User: The target is ribonuclease P protein component 2 from a Candidatus Bathyarchaeota archaeon: MVKLFRQRYLMFKVVCGKTLSKTEVWKAIVESFRMLLGVLGLSQANLTLIEYDEKKQVGVLRCSHKFLDAVRASLTFINQINNEKANVYSLRVSGTLKTLHEFKAKIAEKL

The starting nanobody, numbered sequentially: QVQLVESGGRLVQTGGSLRLSCAASGDVFSIDGAGWFRQAPGKEREFVAAIDADIGRTYYADSVAGRFTISRDNAKNTVALQMNSLKPEDTAIYYCAARVLLRSGEYKIYWGQGTQVTVSS

Folding the sequences together gives this model.
Amino acid sequence: MVKLFRQRYLMFKVVCGKTLSKTEVWKAIVESFRMLLGVLGLSQANLTLIEYDEKKQVGVLRCSHKFLDAVRASLTFINQINNEKANVYSLRVSGTLKTLHEFKAKIAEKL
Amino acid sequence: QVQLVESGGRLVQTGGSLRLSCAASGDVFSIDGAGWFRQAPGKEREFVAAIDADIGRTYYADSVAGRFTISRDNAKNTVALQMNSLKPEDTAIYYCAARVLLRSGEYKIYWGQGTQVTVSS
């Protein structure tokens, strides 16, 4: 049986008093998801960090559409990254990167 | 010294409603972000609902959206899950998870031990 699957892109903002690297942010996101949904859930979600702007602390995740809400929930459980107080907020969801890049450009001064 | 305790799980008929509660006790100043997860026999634990710390945005699994509502009562350090239009597929042990601000000023994530919900056909 051929299973249809779709991907979603989720733009997020990291709020922290310190500038964090792409690697630090990615590790924190993966750990939160794994703690809540387990290793099997992580594998099934096809969760990937597509982009991360270290200056603005904004990134884009890609995942299976079936796991989008679980990914968003896992971001709300992050309270520190690399021993620094931090929060991660979902900004926008889209089926394409183009839409998220246009959105980021529109809100650039708010970032 | 912190415990999350779920309550409210019981047997209900299809179409019924049920309210689960999750209370934090011990050296707790407050509950921050929180969520509900469930595990049916022989299945993996799955996400049900979450509420974020700052502005109280809510997130729901597709299977429960429109039927379940998560809420938080900061005065009582509790999180609730209102479950309406229950289906046999909702039968599971329901677990609360929360990011808790301890009296030490530290944040930690705790899990409850679960409460059984059974929906008869």
């Amino acid at each position: 049986m051929v299973k249809l699957f779709r991907q979603r892109y989720l733009m997020f903002k990291v709020v922290c008093g310190k500038t964090l690297s792409k690697t630090e942010v990615w590790k924190a996101i993966v750990e939160s998801f794994r703690m809540l949904l387990g290793v099997l859930g992580l594998s099934q979600a096809n969760l990937t960090l597509i982009e991360y702007d270290e200056k603005k602390q904004v990134g884009v995740l890609r995942c299976s559409h079936k796991f989008l809400d679980a990914v968003r929930a896992s971001l709300t459980f992050i309270n520190q990254i690399n021993n620094e107080k931090a929060n991660v907020y979902s900004l926008r969801v889209s089926g394409t990167l183009k839409t998220l890049h246009e959105f980021k450009a529109k809100i650039a001064e708010k970032l | 010294q912190v415990q999350l305790v779920e309550s409210g799980g019981r047997l209900v008929q299809t179409g019924g409603s049920l309210r689960l509660s999750c209370a934090a006790s011990g050296d707790v100043f407050s509950i921050d972000g929180a969520g509900w997860f469930r595990q049916a026999p022989g299945k993996e634990r799955e996400f049900v609902a979450a509420i974020d710390a700052d502005i109280g945005r809510t997130y729901y699994a597709d299977s429960v959206a429109g039927r379940f509502t998560i809420s938080r009562d900061n005065a009582k350090n509790t999180v609730a899950l209102q479950m309406n239009s229950l289906k046999p597929e909702d039968t599971a042990i329901y677990y609360c998870a929360a990011r808790v601000l301890l009296r030490s000023g530290e944040y930690k994530i705790y899990w409850g031990q679960g409460t059984q919900v059974t929906v008869s056909s």

All structures and effects here are computed by a prediction model, and real binding may differ.

What does A34N/G35N do? Both CDR1 residues only graze the target's F77.

Reply: The mutant is predicted to bind worse. It has no reliable pose, though two larger polar side chains may fit poorly beside that aromatic ring.

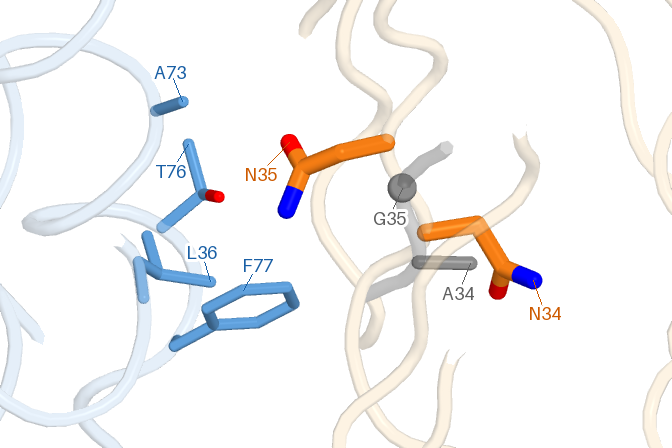
A34N/G35N near target L36, A73, T76 and F77, with old side chains gray, new ones orange and target residues blue. The close-ups each come from a single predicted structure, whose polar contacts are dashed; a bond that most other predictions lack is treated as absent in the text.

User: And A34I/R99W? In CDR3, R99 hydrogen-bonds to the backbone of target F77 and lies against F77 and N79.

Reply: Predicted binding is worse, with no dependable placement. Added bulk or the loss of arginine's bond could be responsible, but the mutations cannot be separated.

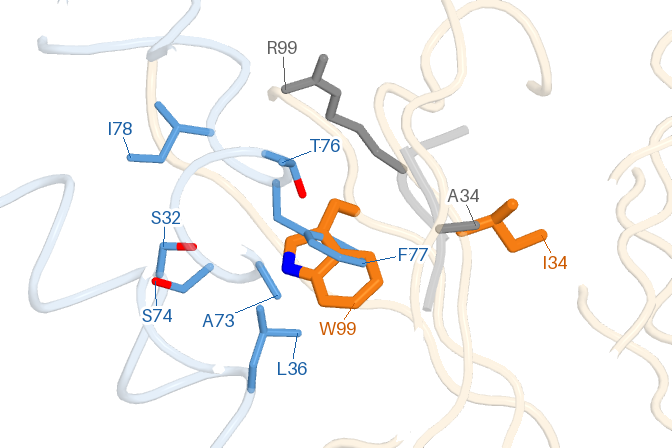
A34I/R99W overlaid on the earlier pose, near target T76, F77 and I78.

User: Y59 in CDR2 rests on the target's R72 and T76. What about Y59F?

Reply: It is predicted to bind worse, and its pose is uncertain. Only a hydroxyl is removed, so that group may matter, although the starting contacts don't show why.

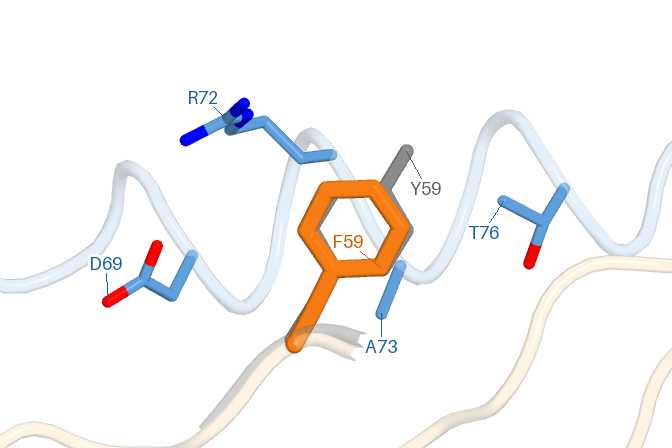
Y59F overlaid on the earlier pose, near target R72 and T76.

User: G56D/I109L? G56 has no consistent contact, while I109 in CDR3 touches target M35 and F77.

Reply: This mutant is predicted to bind better and becomes the working design. L109 reaches target L36 as well as M35 and F77, D56 stays uninvolved, and the nanobody's D54 loses a hydrogen bond to target Y89. Leucine may fit this hydrophobic patch more fully, but neither mutation is tested alone.

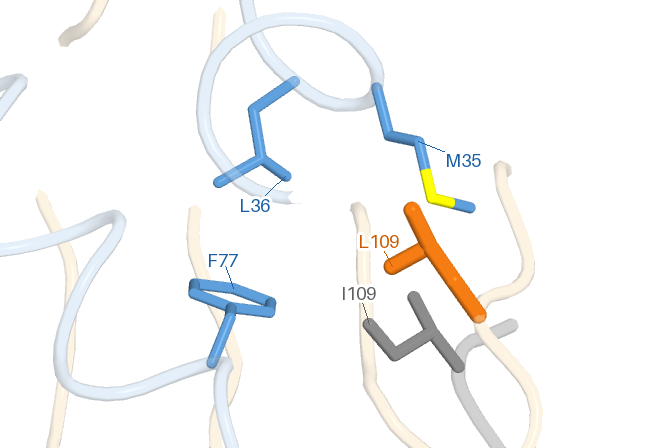
I109L beside target M35, L36 and F77.

User: From there, Y107R/L109Y? Y107 in CDR3 leans on target N79, and L109 covers that hydrophobic patch.

Reply: Binding is predicted to be worse, and no pose is trustworthy. Tyrosine's hydroxyl may suit the patch poorly, or arginine may be a poor substitute for the ring at 107.

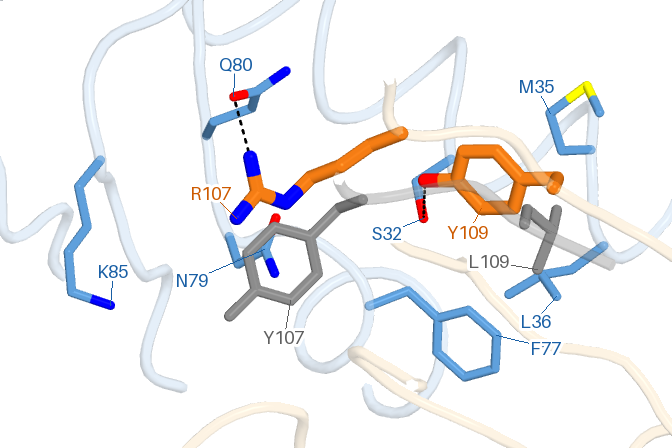
Y107R/L109Y near target M35, L36, F77 and N79.

User: What about R99G? R99 now hydrogen-bonds to target N79 as well as the F77 backbone, and packs against both residues.

Reply: The prediction is for far worse binding, without a settled pose. Glycine has no side chain to make those bonds, which suggests this design relies on R99 to hold the region around F77 and N79.

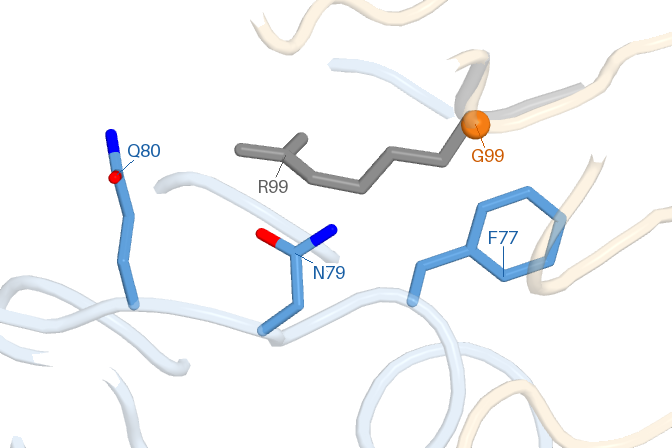
R99G overlaid on the earlier pose, near target F77, N79 and Q80.

User: Y107L/L109Y replaces the residues on target N79 and the hydrophobic patch again. How does it fare?

Reply: It is predicted to bind far worse and cannot be placed reliably. Both double mutants share Y109, but both also remove Y107, so either change could be the cause.

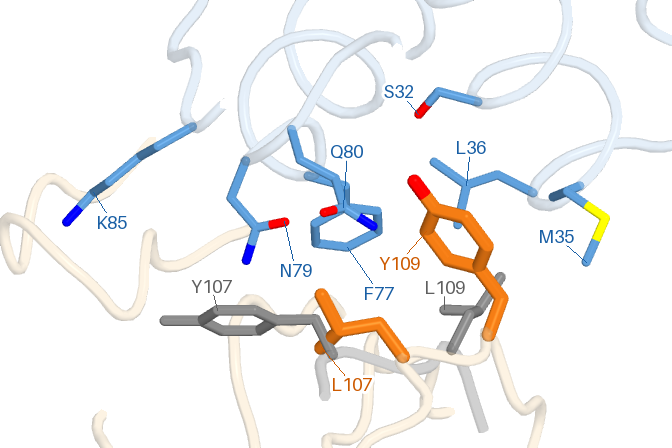
Y107L/L109Y near target M35, L36, F77 and N79.

User: And Y59K, replacing the tyrosine that starts out against target R72 and T76?

Reply: Far worse binding is predicted, with the pose unresolved. A positive charge near R72 could be repelled, and the hydroxyl is gone too.

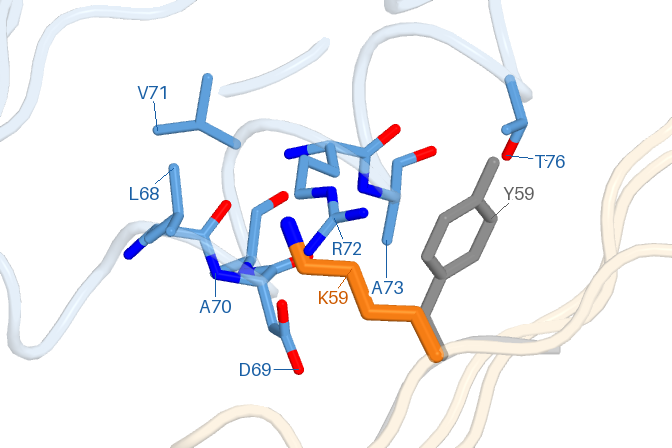
Y59K overlaid on the earlier pose, near target D69, R72 and T76.

User: D52 in CDR2 sits against target T76. What does D52N do?

Reply: Predicted binding is about the same, so the working design keeps D52. N52 retains the contact and hydrogen-bonds to the target's T76 backbone and N87, since an amide can donate bonds where a carboxylate cannot. The nanobody also gains a salt bridge from D54 to target K85, and packing of I55 on Y89 and A97 on F77. These contacts don't explain the unchanged outcome.

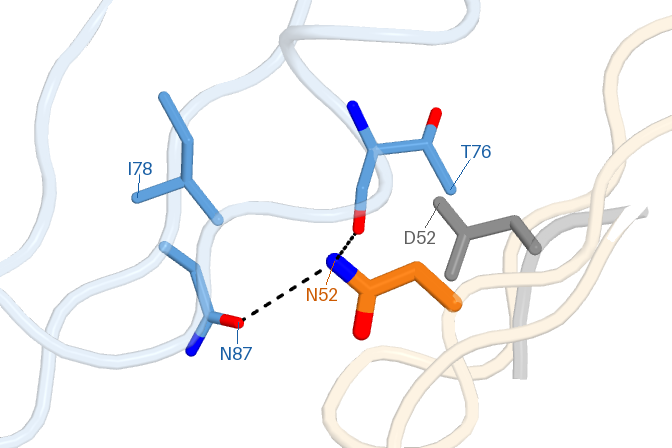
D52N beside target T76, I78 and N87.

User: What about Y107F on its own, at the contact with target N79?

Reply: It is predicted to bind worse. F107 still lies against N79, so the contacts give no clear reason, though the hydroxyl may suit these polar surroundings.

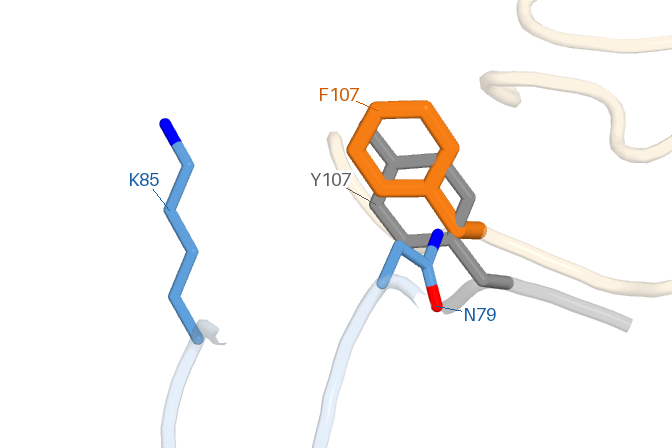
Y107F near target N79 and K85.

User: G33 in CDR1 only brushes target F77. What happens with G33R?

Reply: The mutant is predicted to bind better and is carried forward. R33 hydrogen-bonds to the target backbone at T76, I78 and A86, bonds to N87, and packs against F77 and N79, while the nanobody's R99 stops packing on F77. A long, positive donor probably suits the backbone carbonyls where the target's helix gives way to a loop.

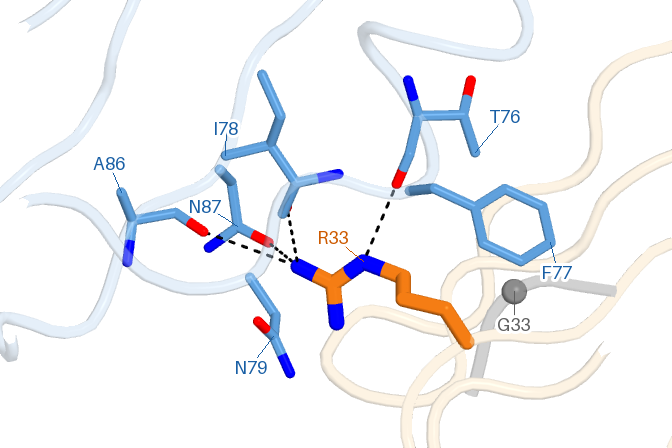
G33R among target T76, F77, I78, N79, A86 and N87.

User: Then R33K, replacing the arginine that makes all those bonds?

Reply: Predicted binding is better again, so K33 enters the working design. It keeps the same contacts except the bond to A86, and R99 no longer packs on target N79. Lysine preserves reach and charge, but the contacts don't account for its advantage.

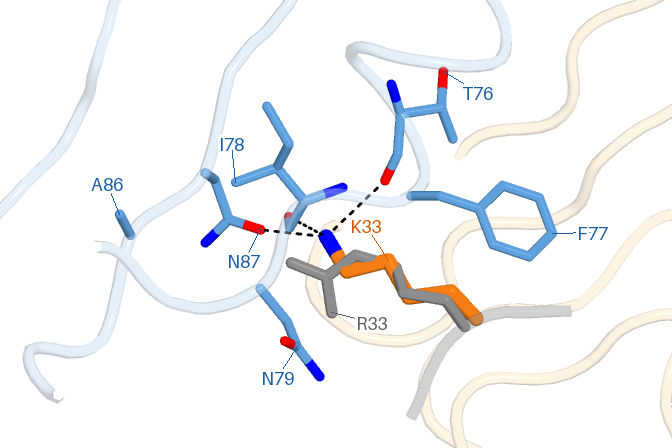
R33K among target T76, F77, I78, N79, A86 and N87.

User: Y59 now touches only target T76. How about Y59T?

Reply: Little change in binding is predicted, and Y59 stays. T59 contacts R72 instead. Elsewhere R99 regains target N79, while K33 loses its bond to I78 and framework F37 leaves F77. Threonine's hydroxyl may be why it is tolerated, though K33, absent from the earlier mutants at 59, could also be compensating.

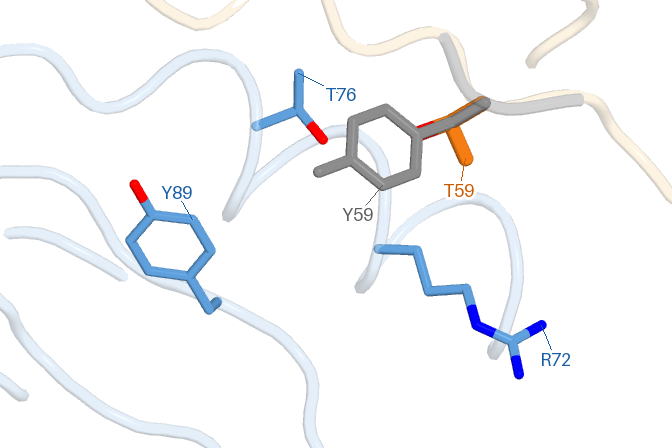
Y59T near target R72, T76 and Y89.

User: What does R99G do in this background, where R99 just hydrogen-bonds to the target's F77 backbone?

Reply: This time it is predicted to bind about as well as the working design, which retains R99. G99 hardly reaches F77, and the nanobody's Y107 takes up a bond to that backbone. With K33 holding the same region, R99 seems to have become dispensable.

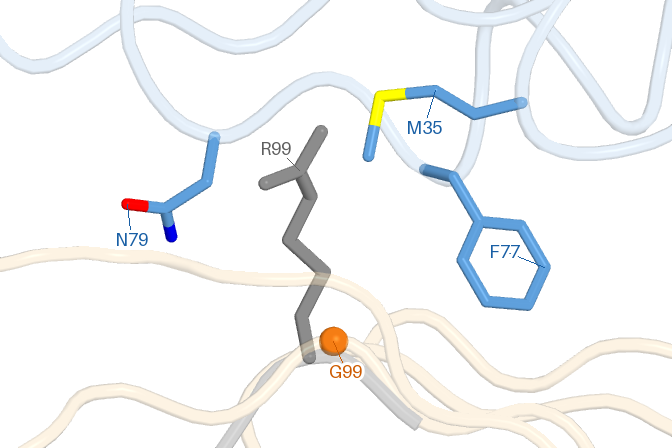
R99G near target M35, F77 and N79.

User: And L109F, where leucine meets target M35, L36 and F77?

Reply: Predicted binding is essentially unchanged, so L109 remains. F109 covers the same residues, R99 regains target N79, and K33 loses its bond to I78. The patch apparently accepts a nonpolar ring without rewarding the extra size.

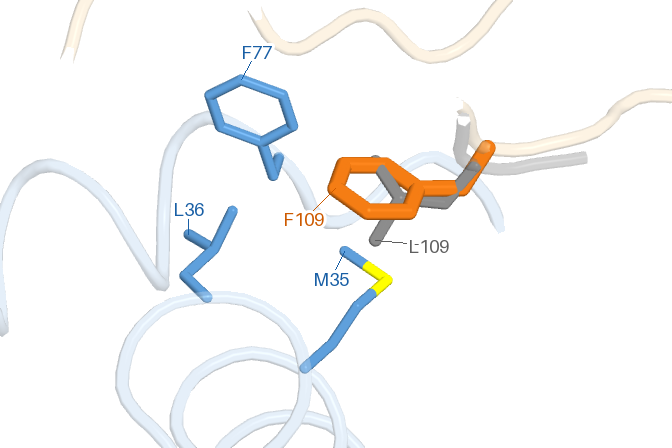
L109F beside target M35, L36 and F77.

User: K33V/I55F? K33 bonds to target T76, I78 and N87, and I55 in CDR2 skims N87.

Reply: The pair is predicted to bind worse. V33 merely packs against T76 and F77, and F55 finds no lasting contact. The salt bridge from D54 to target K85 disappears, as does packing of F37 and A97 on F77, although F47 gains target A70 and R99 regains N79. Losing lysine's bonds is a plausible cause, but I55F may contribute.

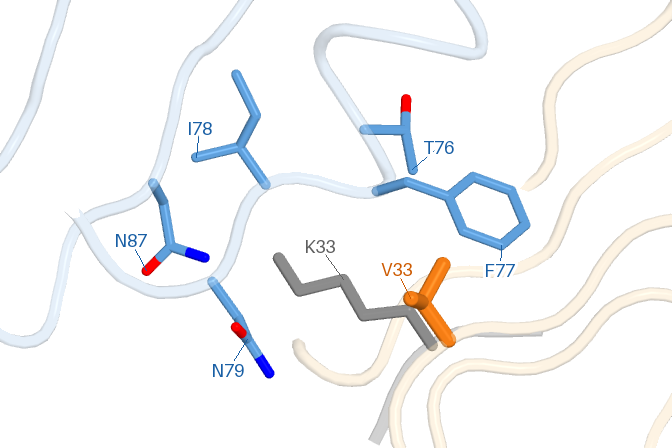
K33V near target T76, F77, I78, N79 and N87.

User: What about K33M alone, replacing that same bonded lysine?

Reply: It is predicted to bind far worse. The pose shifts, leaving M33 against target A73, T76 and F77 with no hydrogen bonds. The nanobody's D54 loses target K85, and its A61 loses D69. Methionine has roughly lysine's length, so the charged, bond-donating tip is probably what counts.

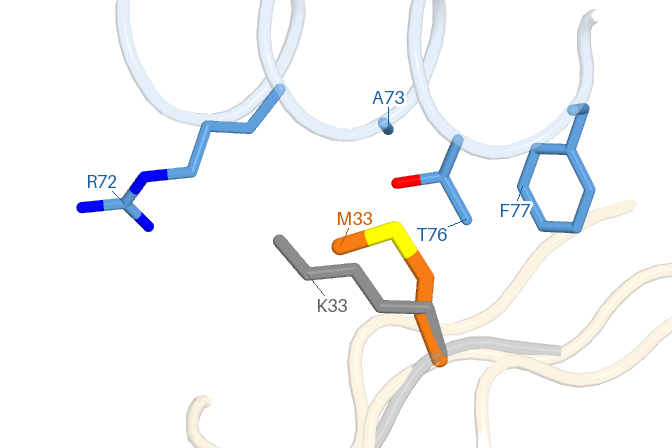
K33M near target A73, T76 and F77, with the old binder overlaid on the new pose.

User: And K33R/D52N? K33 bonds to target T76, I78 and N87, while D52 now only grazes T76 and N87.

Reply: This mutant is predicted to bind better and becomes the working design. R33 keeps lysine's contacts and restores the bond to the A86 backbone, and N52 bonds to N87. R99 packs against target F77 and N79 again, while framework R45 loses a bond to the L36 backbone. Earlier, arginine trailed lysine and D52N was neutral, so the two may cooperate around N87.

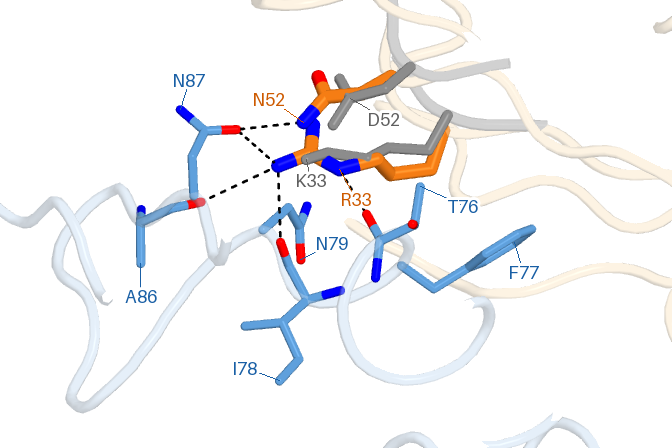
K33R/D52N among target T76, F77, I78, N79, A86 and N87.

User: Which design is best overall, and what does this target want?

Reply: That last mutant, carrying G33R/D52N/G56D/I109L, has a confidently modelled interface and is predicted to bind far better than the start: QVQLVESGGRLVQTGGSLRLSCAASGDVFSIDRAGWFRQAPGKEREFVAAINADIDRTYYADSVAGRFTISRDNAKNTVALQMNSLKPEDTAIYYCAARVLLRSGEYKLYWGQGTQVTVSS

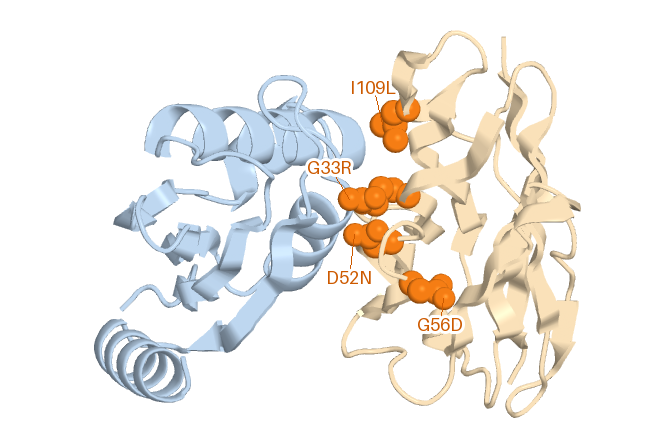
The final complex, with the target pale blue, the nanobody pale orange and side chains that differ from the start as orange spheres.

The predictions favor a long, positive hydrogen-bond donor at nanobody position 33, reaching the target's T76 and I78 backbone and N87. Arginine paired with N52 does best. Nearby, D54 forms a salt bridge with target K85, and R99 holds F77 and N79, apparently mattering most when 33 is glycine.

They also favor leucine or phenylalanine at 109 on the target's hydrophobic M35, L36 and F77, with framework F37 and W111 against L36. Tyrosine is preferred at 107, and tyrosine or threonine suits 59.

They disfavor nonpolar residues at 33, phenylalanine or lysine at 59, and phenylalanine at 107. Larger residues at 34 and 35 and tyrosine at 109 also look risky, though those appear only in double mutants.